User: How can a binder grip a helical surface where greasy methionines and leucines lie among glutamines and charged side chains? The target is UPF0342 protein ASD40_18825 from Bacillales, and the binder is an 80-residue miniprotein.

Target: MNVHDKAYELAKAIKESSEYKDMKECRSIINGDASSKSLLEDFRNRQNELQQKMAGGEMPTQEDMDKLQKRYEELALNPRINQLFDAERRLSIMLEDVQRIIAEPLEAMLK

Starting binder: MDFFLFQQVFRLFIALFRRIRRLQERGEDRDEIIRLVDEIAEEFEELAEETDDPDLKDLAKQFYNFFKRFKKKVKKKKKK

Here is the predicted structure of the unmutated complex.
């Protein structure tokens, strides 16, 4: 049995999974919808600005937090962005499950 | 980088800070606010220590430092 060959098979199975396909489809739909794409990009820019502020030692204000929370609420009202977030959640869970399965033989050996 | 977990931690940070502000606005005891801020900071410190994801570790450290500085600000307020 070749572990390398099985790893390629796993990667292929991940790419064929409903979780991966749903994520890819959600991204494609958003990229084709200028309104949804702009809203998500603006949110990510504001998120990055807050991180840069904190990395520079500056303390975020309550206004900074309220503006970002309002953006989260606006994103949540967009059905295409909601679908993307749901797809991200499901993909993350599936990948965590895969990681746990892969780690199990090594953990068993260390018992 | 785990984008989902990163976004969840970021959302949690915003929600926790806003909850603290709401408690302050409603007149919650200052010592209780400080205790809650300490608990939150400890959770972010623990996350920063436990994760192997460098982006998530940096984020958790940023949030830890934020709440530590916020705690000092709460302690130094002269009102009420």
């Amino acid at each position: 049995m070749n572990v390398h060959d099985k790893a390629y098979e796993l990667a292929k199975a991940i790419k064929e999974s409903s979780e991966y396909k749903d994520m890819k489809e959600c991204r494609s739909i958003i990229n084709g919808d200028a309104s949804s794409k702009s809203l998500l990009e603006d949110f990510r820019n504001r998120q990055n600005e807050l991180q840069q502020k904190m990395a520079g030692g500056e303390m975020p204000t309550q206004e900074d937090m309220d503006k970002l929370q309002k953006r989260y609420e606006e994103l949540a009202l967009n059905p295409r962005i909601n679908q993307l977030f749901d797809a991200e959640r499901r993909l993350s869970i599936m990948l965590e499950d895969v990681q746990r399965i892969i780690a199990e033989p090594l953990e068993a050996m260390l018992k | 980088m785990d984008f989902f977990l990163f976004q969840q931690v970021f959302r949690l940070f915003i929600a926790l800070f806003r909850r603290i502000r709401r408690l302050q606005e409603r007149g919650e005891d200052r010592d209780e606010i400080i205790r809650l801020v300490d608990e939150i900071a400890e959770e972010f410190e623990e996350l920063a220590e436990e994760t192997d994801d460098p982006d998530l570790k940096d984020l958790a450290k940023q949030f830890y430092n934020f709440f530590k500085r916020f705690k000092k600000k709460v302690k130094k307020k002269k009102k009420k």

Expert: It must cover the greasy patches without stranding polar groups. Every structure and outcome here is computed, with binding effects predicted by scoring modelled interfaces. Initially, the binder's first helix lies along the target from Ser92 to Gln62, while its third covers target Met54 and Met59. Mutations are always the binder's, and each variant is built on and compared with the incumbent, the best design so far.

User: What does Phe4Asn + Phe10Ile do?

Expert: It scores far below the start, with no reliable pose. Binder Phe4 normally rests against target Glu88, Arg89 and Ser92, and Phe10 against target Gln47, Leu50, Gln51 and Leu68. Removing both rings probably sacrifices too much packing.

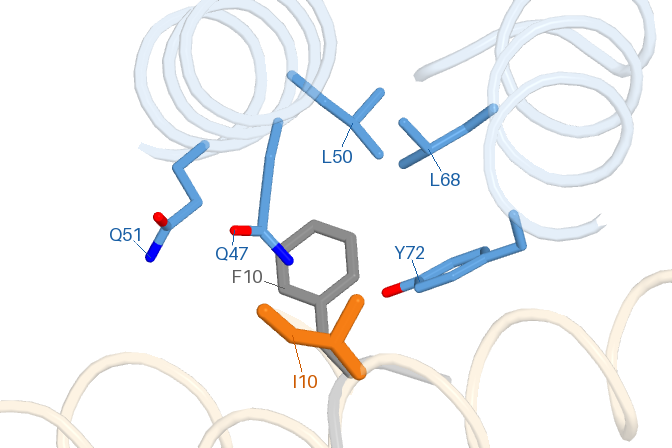
Phe10Ile on the earlier pose near target Leu50 and Leu68, with the old side chain gray, the new orange and target residues blue. Dashes in these pictures mark polar contacts in a single prediction; the description keeps to bonds found in a majority of the models.

User: And Phe10Tyr + Arg18Lys?

Expert: This also scores far below, without a dependable pose. Lysine could preserve binder Arg18's salt bridge to target Asp66, so the likelier problem may be a hydroxyl among the target's leucines.

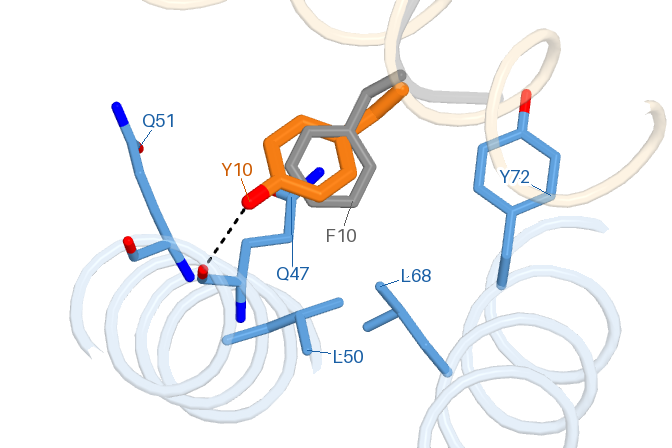
Phe10Tyr near target Leu50, Leu68 and Tyr72.

User: Phe6His + Phe17Lys?

Expert: It scores below the incumbent. Binder His6 only grazes target Gln51, where phenylalanine packs. Binder Lys17 keeps contact with target Met65 and hydrogen-bonds to target Gln62, but binder Arg21 loses its own bond there. The new bond apparently cannot compensate.

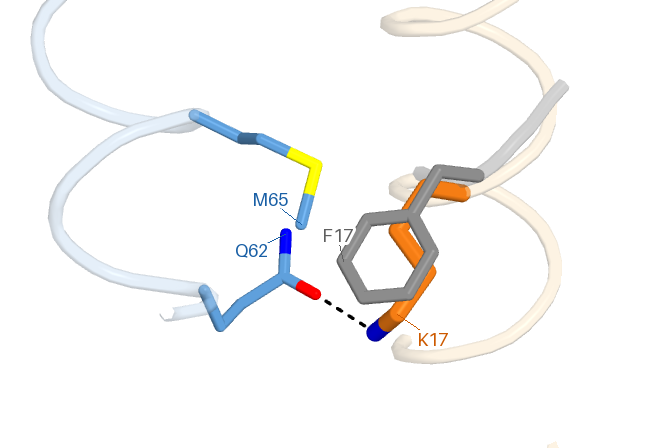
Phe17Lys beside target Gln62 and Met65.

User: How does Asp52Tyr + Arg69Lys fare?

Expert: The pair scores above the start and becomes the incumbent. Binder loop residue 52, previously without steady contact, brushes target Gln99, while Lys69 gives up arginine's hydrogen bond to the target Gly57 backbone. Binder Arg11 gains a bond to target Tyr72, but these contacts don't clearly explain the gain.

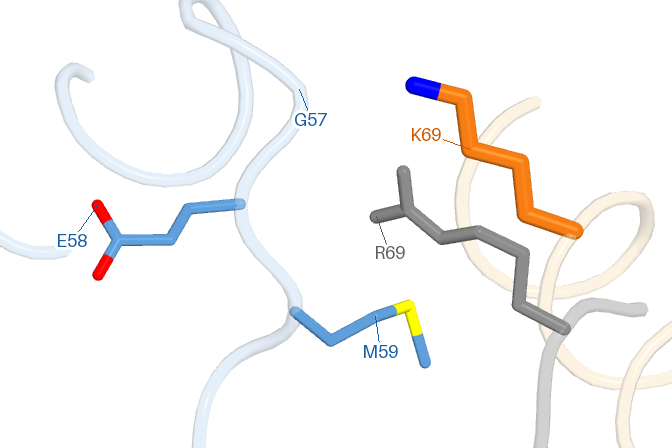
Arg69Lys near target Gly57, Glu58 and Met59.

User: Arg11Asp + Arg18Leu?

Expert: That scores far below, and no convincing pose emerges. The binder arginines it removes bond to target Tyr72 and Asp66, contacts that short aspartate and uncharged leucine are unlikely to reproduce.

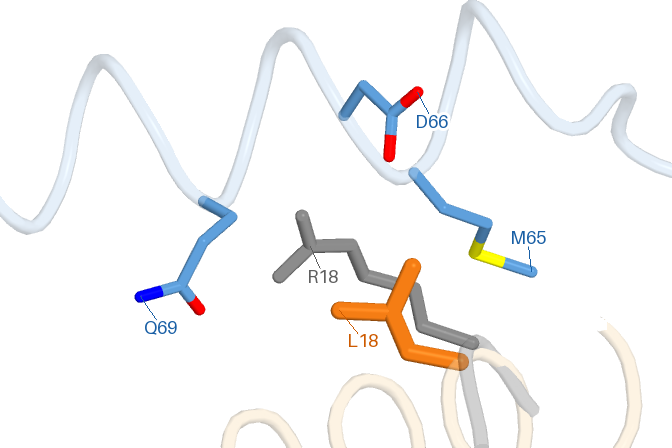
Arg18Leu on the earlier pose, near target Met65, Asp66 and Gln69.

User: What about Phe3Pro + Phe4Tyr?

Expert: It scores far below the incumbent, in a different pose. Both binder residues leave target Glu88 for Tyr72, with proline also reaching target Phe43, Leu75 and Phe85. Proline lacks a ring as broad as phenylalanine's and has no backbone NH, either of which might matter.

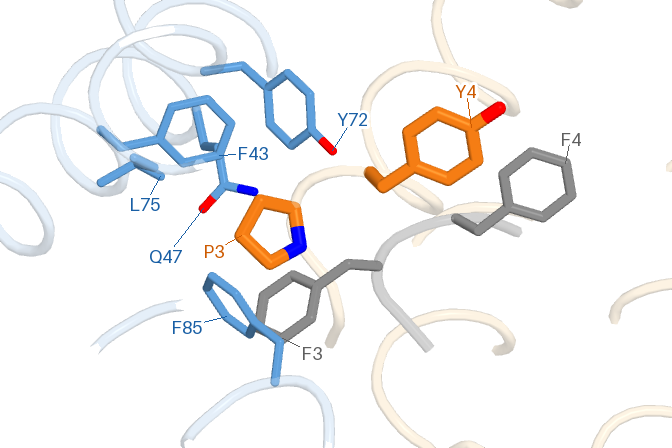
Phe3Pro + Phe4Tyr near target Phe43, Tyr72 and Phe85, with the old binder laid onto the new pose.

User: Gln7Leu + Glu25Asp?

Expert: The variant scores far below. Binder residue 7 trades its hydrogen bond to target Gln47 for packing on target Leu68, Gln69 and Tyr72, and the pose shifts. Binder residue 25 makes no steady contact either way, suggesting that the glutamine helps align the helix.

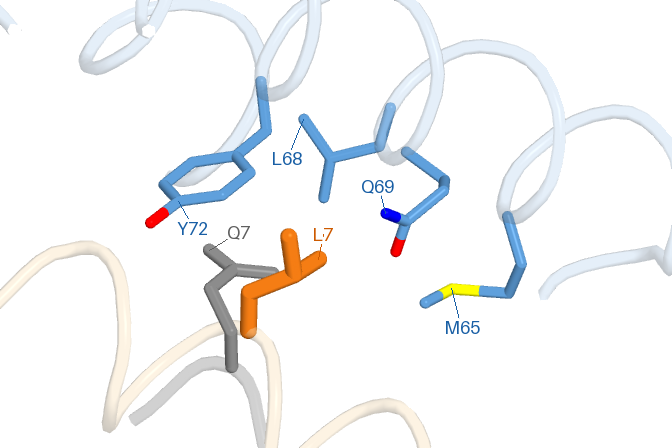
Gln7Leu near target Leu68, Gln69 and Tyr72, with the old binder laid onto the new pose.

User: Phe70Met?

Expert: It scores level with the incumbent, which stays. Packing on target Met59 disappears, so this third-helix contact seems dispensable.

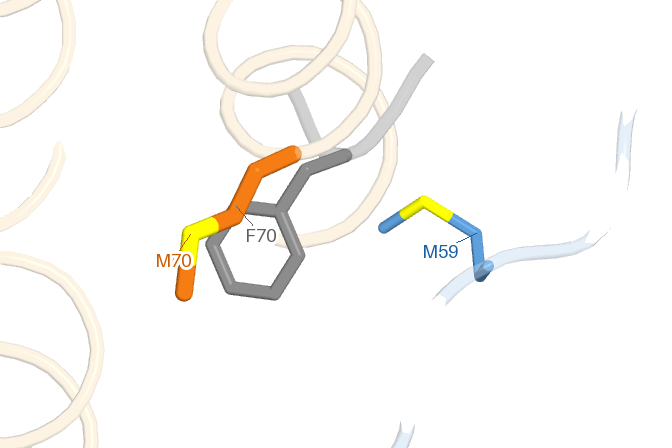
Phe70Met near target Met59.

User: Phe6Met + Glu25Gln?

Expert: This scores far below, with no trustworthy pose. In the incumbent, binder Phe6 only skims target Gln51 and binder Glu25 has no steady partner, so contacts don't explain the drop.

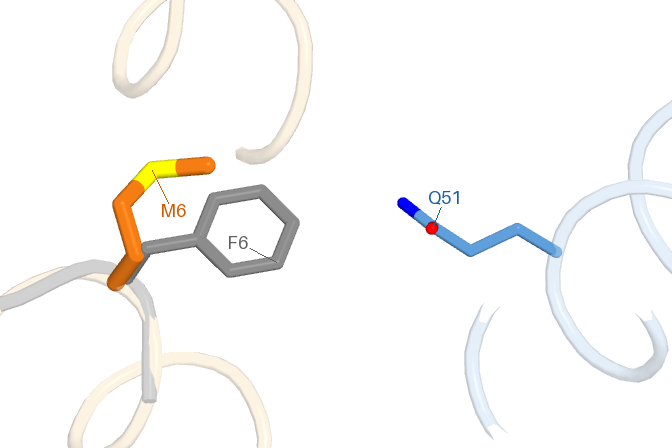
Phe6Met near target Gln51.

User: Lys69Leu?

Expert: The two score about alike, and lysine stays. Leucine still grazes target Met59, though no longer Gly57, so charge seems unimportant here.

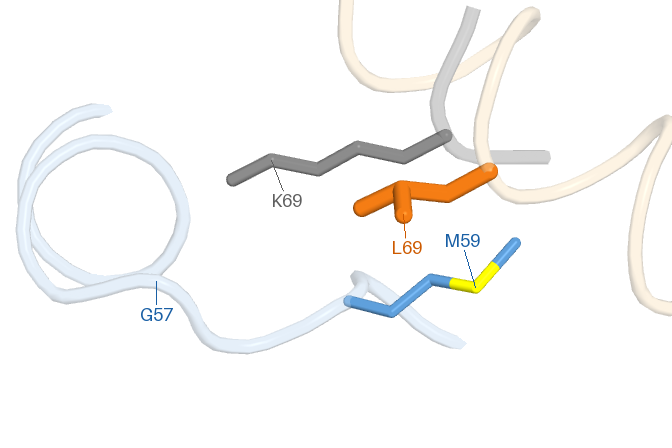
Lys69Leu near target Gly57 and Met59.

User: What happens with Gln7Trp + Phe10Leu?

Expert: It scores far below the incumbent. The pose shifts: binder Trp7 lies on target Met65, Leu68 and Gln69 instead of bonding to Gln47, and binder Leu10 moves from the target's Leu50 patch to Met54 and Met65. Added bulk apparently cannot replace the original fit.

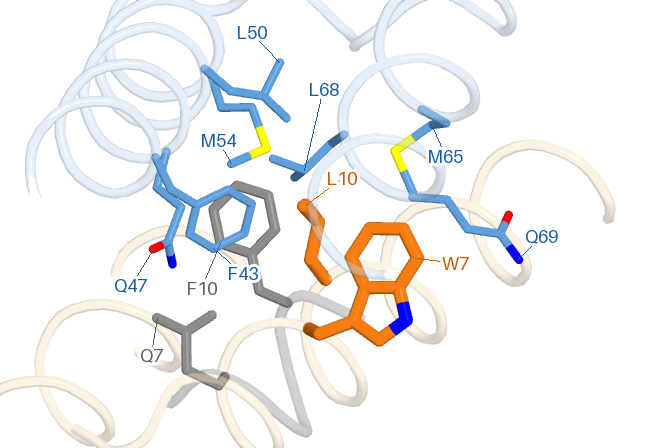
Gln7Trp + Phe10Leu near target Gln47, Met54, Met65 and Leu68.

User: Phe3Arg + Arg18Leu?

Expert: That scores below, in a shifted pose. Binder residue 3 loses its packing on target Met23 and Glu88, and Leu18 exchanges the target Asp66 salt bridge for packing on Gln69 and Tyr72. Either loss could be responsible.

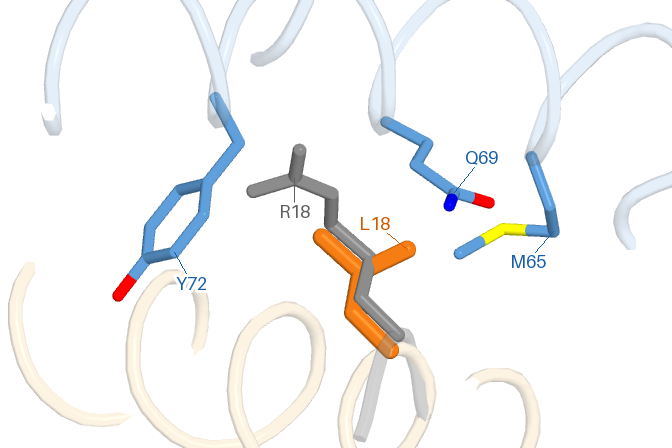
Arg18Leu near target Met65, Gln69 and Tyr72, with the old binder laid onto the new pose.

User: Phe4Val?

Expert: Valine scores below phenylalanine. It keeps target Glu88 and Ser92 but loses Arg89, probably for lack of reach.

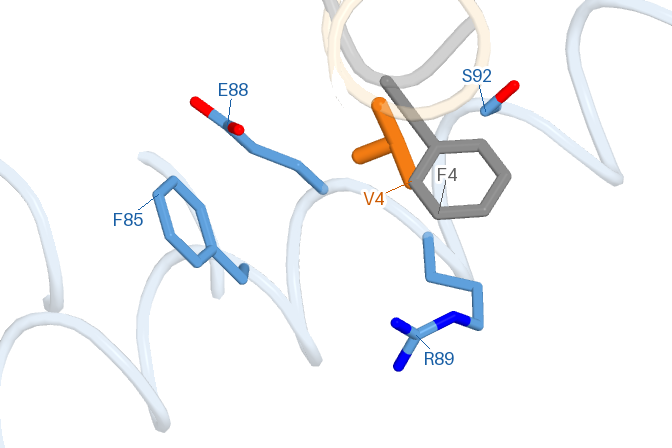
Phe4Val near target Glu88, Arg89 and Ser92.

User: Phe4Met + Arg21Lys?

Expert: This too scores below the incumbent. Binder Lys21 packs on target Gln62 as arginine does, but binder Met4 retains only target Glu88. A flat ring may cover this patch better than a flexible chain.

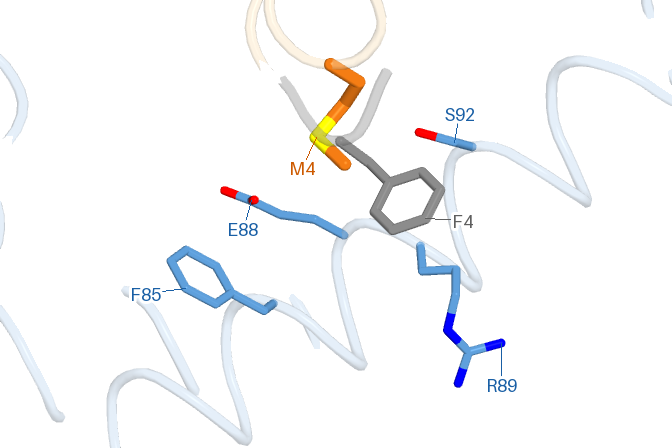
Phe4Met near target Glu88, Arg89 and Ser92.

User: And Arg18Lys alone?

Expert: It scores about even and is not carried forward. Lysine preserves the salt bridge to target Asp66 and the packing on Met65, which points to Phe10Tyr as the cause of their earlier joint drop.

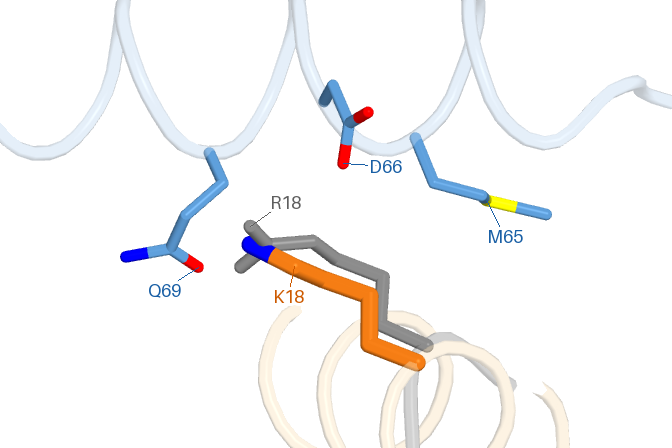
Arg18Lys beside target Met65, Asp66 and Gln69.

User: Phe10Leu + Gln62Met?

Expert: The pair scores far below, with no settled pose. Besides removing the binder's Phe10 ring, it replaces binder Gln62, which hydrogen-bonds to both the backbone and side chain of target Gln51. Methionine is ill-suited to that job, though the two effects can't be separated.

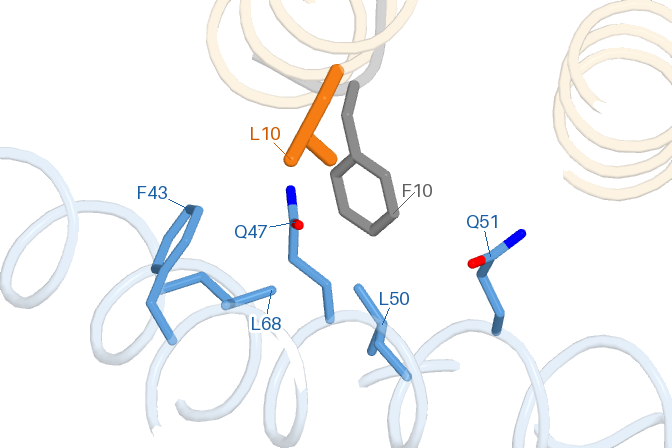
Phe10Leu on the earlier pose, near target Gln47, Leu50 and Leu68.

User: Phe4Tyr by itself?

Expert: Tyrosine scores above phenylalanine, giving a new incumbent. It packs on the same target residues, Glu88, Arg89 and Ser92. The hydroxyl may suit these polar surroundings, although no new hydrogen bond appears. This implicates proline in the earlier Phe3Pro + Phe4Tyr result.

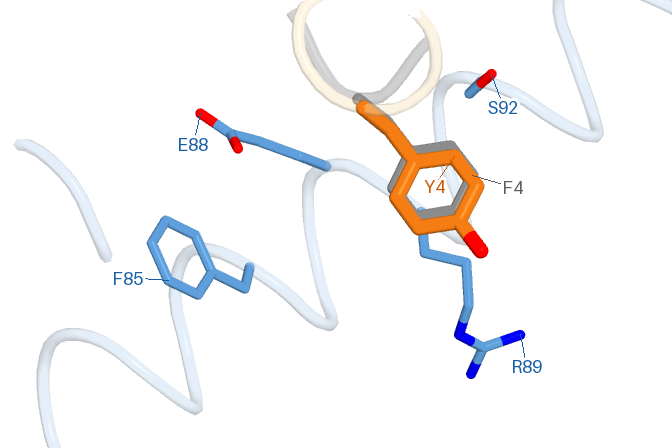
Phe4Tyr near target Glu88, Arg89 and Ser92.

User: Gln7Thr + Ile14Phe?

Expert: It scores far below the incumbent and yields no reliable pose. Threonine may be too short for binder Gln7's bond to target Gln47, and phenylalanine may crowd the space binder Ile14 fills against target Met65 and Leu68.

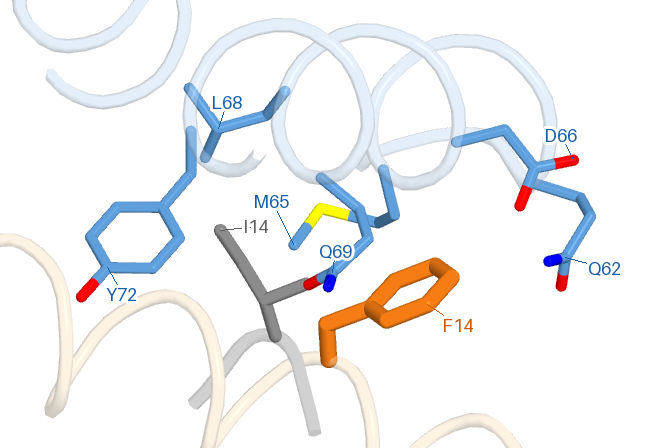
Ile14Phe near target Met65, Leu68 and Gln69.

User: Asp2Asn + Arg18Lys?

Expert: This scores above the incumbent and replaces it. Binder Asn2 gives up a hydrogen bond to target Ser92 but removes a negative charge near target Glu96, and packs on Glu88. Binder Lys18 keeps the target Asp66 salt bridge and adds a hydrogen bond to Gln69. The binder's backbone also gains bonds to target Arg27 and Glu88. Since Arg18Lys alone was neutral on an earlier incumbent, relieved repulsion may contribute, but Asp2Asn is never tested alone.

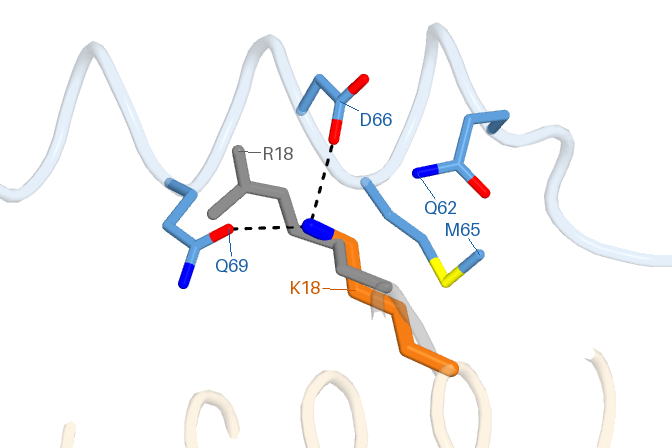
Arg18Lys beside target Met65, Asp66 and Gln69.

User: Which design comes out best overall?

Expert: The one carrying Asp2Asn + Phe4Tyr + Arg18Lys + Asp52Tyr + Arg69Lys. It scores far above the start, with a confidently predicted interface.

Final binder: MNFYLFQQVFRLFIALFKRIRRLQERGEDRDEIIRLVDEIAEEFEELAEETYDPDLKDLAKQFYNFFKKFKKKVKKKKKK

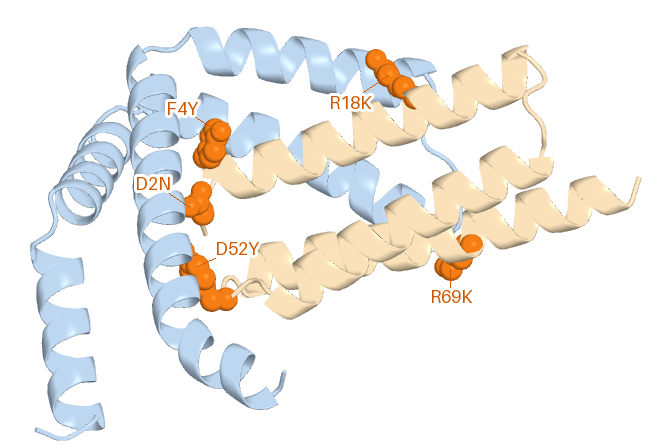
The final complex, with the target pale blue, the binder pale orange and the side chains changed from the start as orange spheres.

User: So what does this target want from a binder?

Expert: The predictions favor a first helix that alternates packing with well-placed polar groups. Binder position 4 prefers an aromatic ring, especially tyrosine, beside target Arg89. Binder Phe10 covers target Leu50 and Leu68, with Ile14 and Phe17 on target Met65. Binder Gln7 bonds to target Gln47, and position 18 suits lysine or arginine opposite target Asp66. A neutral residue at binder position 2 may help near the target's glutamates.

On the binder's third helix, Gln62 bonds to target Gln51, while Phe63 and Phe66 cover target Met54. Binder positions 69 and 70 look tolerant.

The predictions discourage smaller, nonaromatic side chains at binder position 4 and leucine at 18. Every variant replacing binder Phe3, Phe6, Gln7 or Phe10 also scores below its incumbent, though always alongside another mutation, so those residues are safest left in place.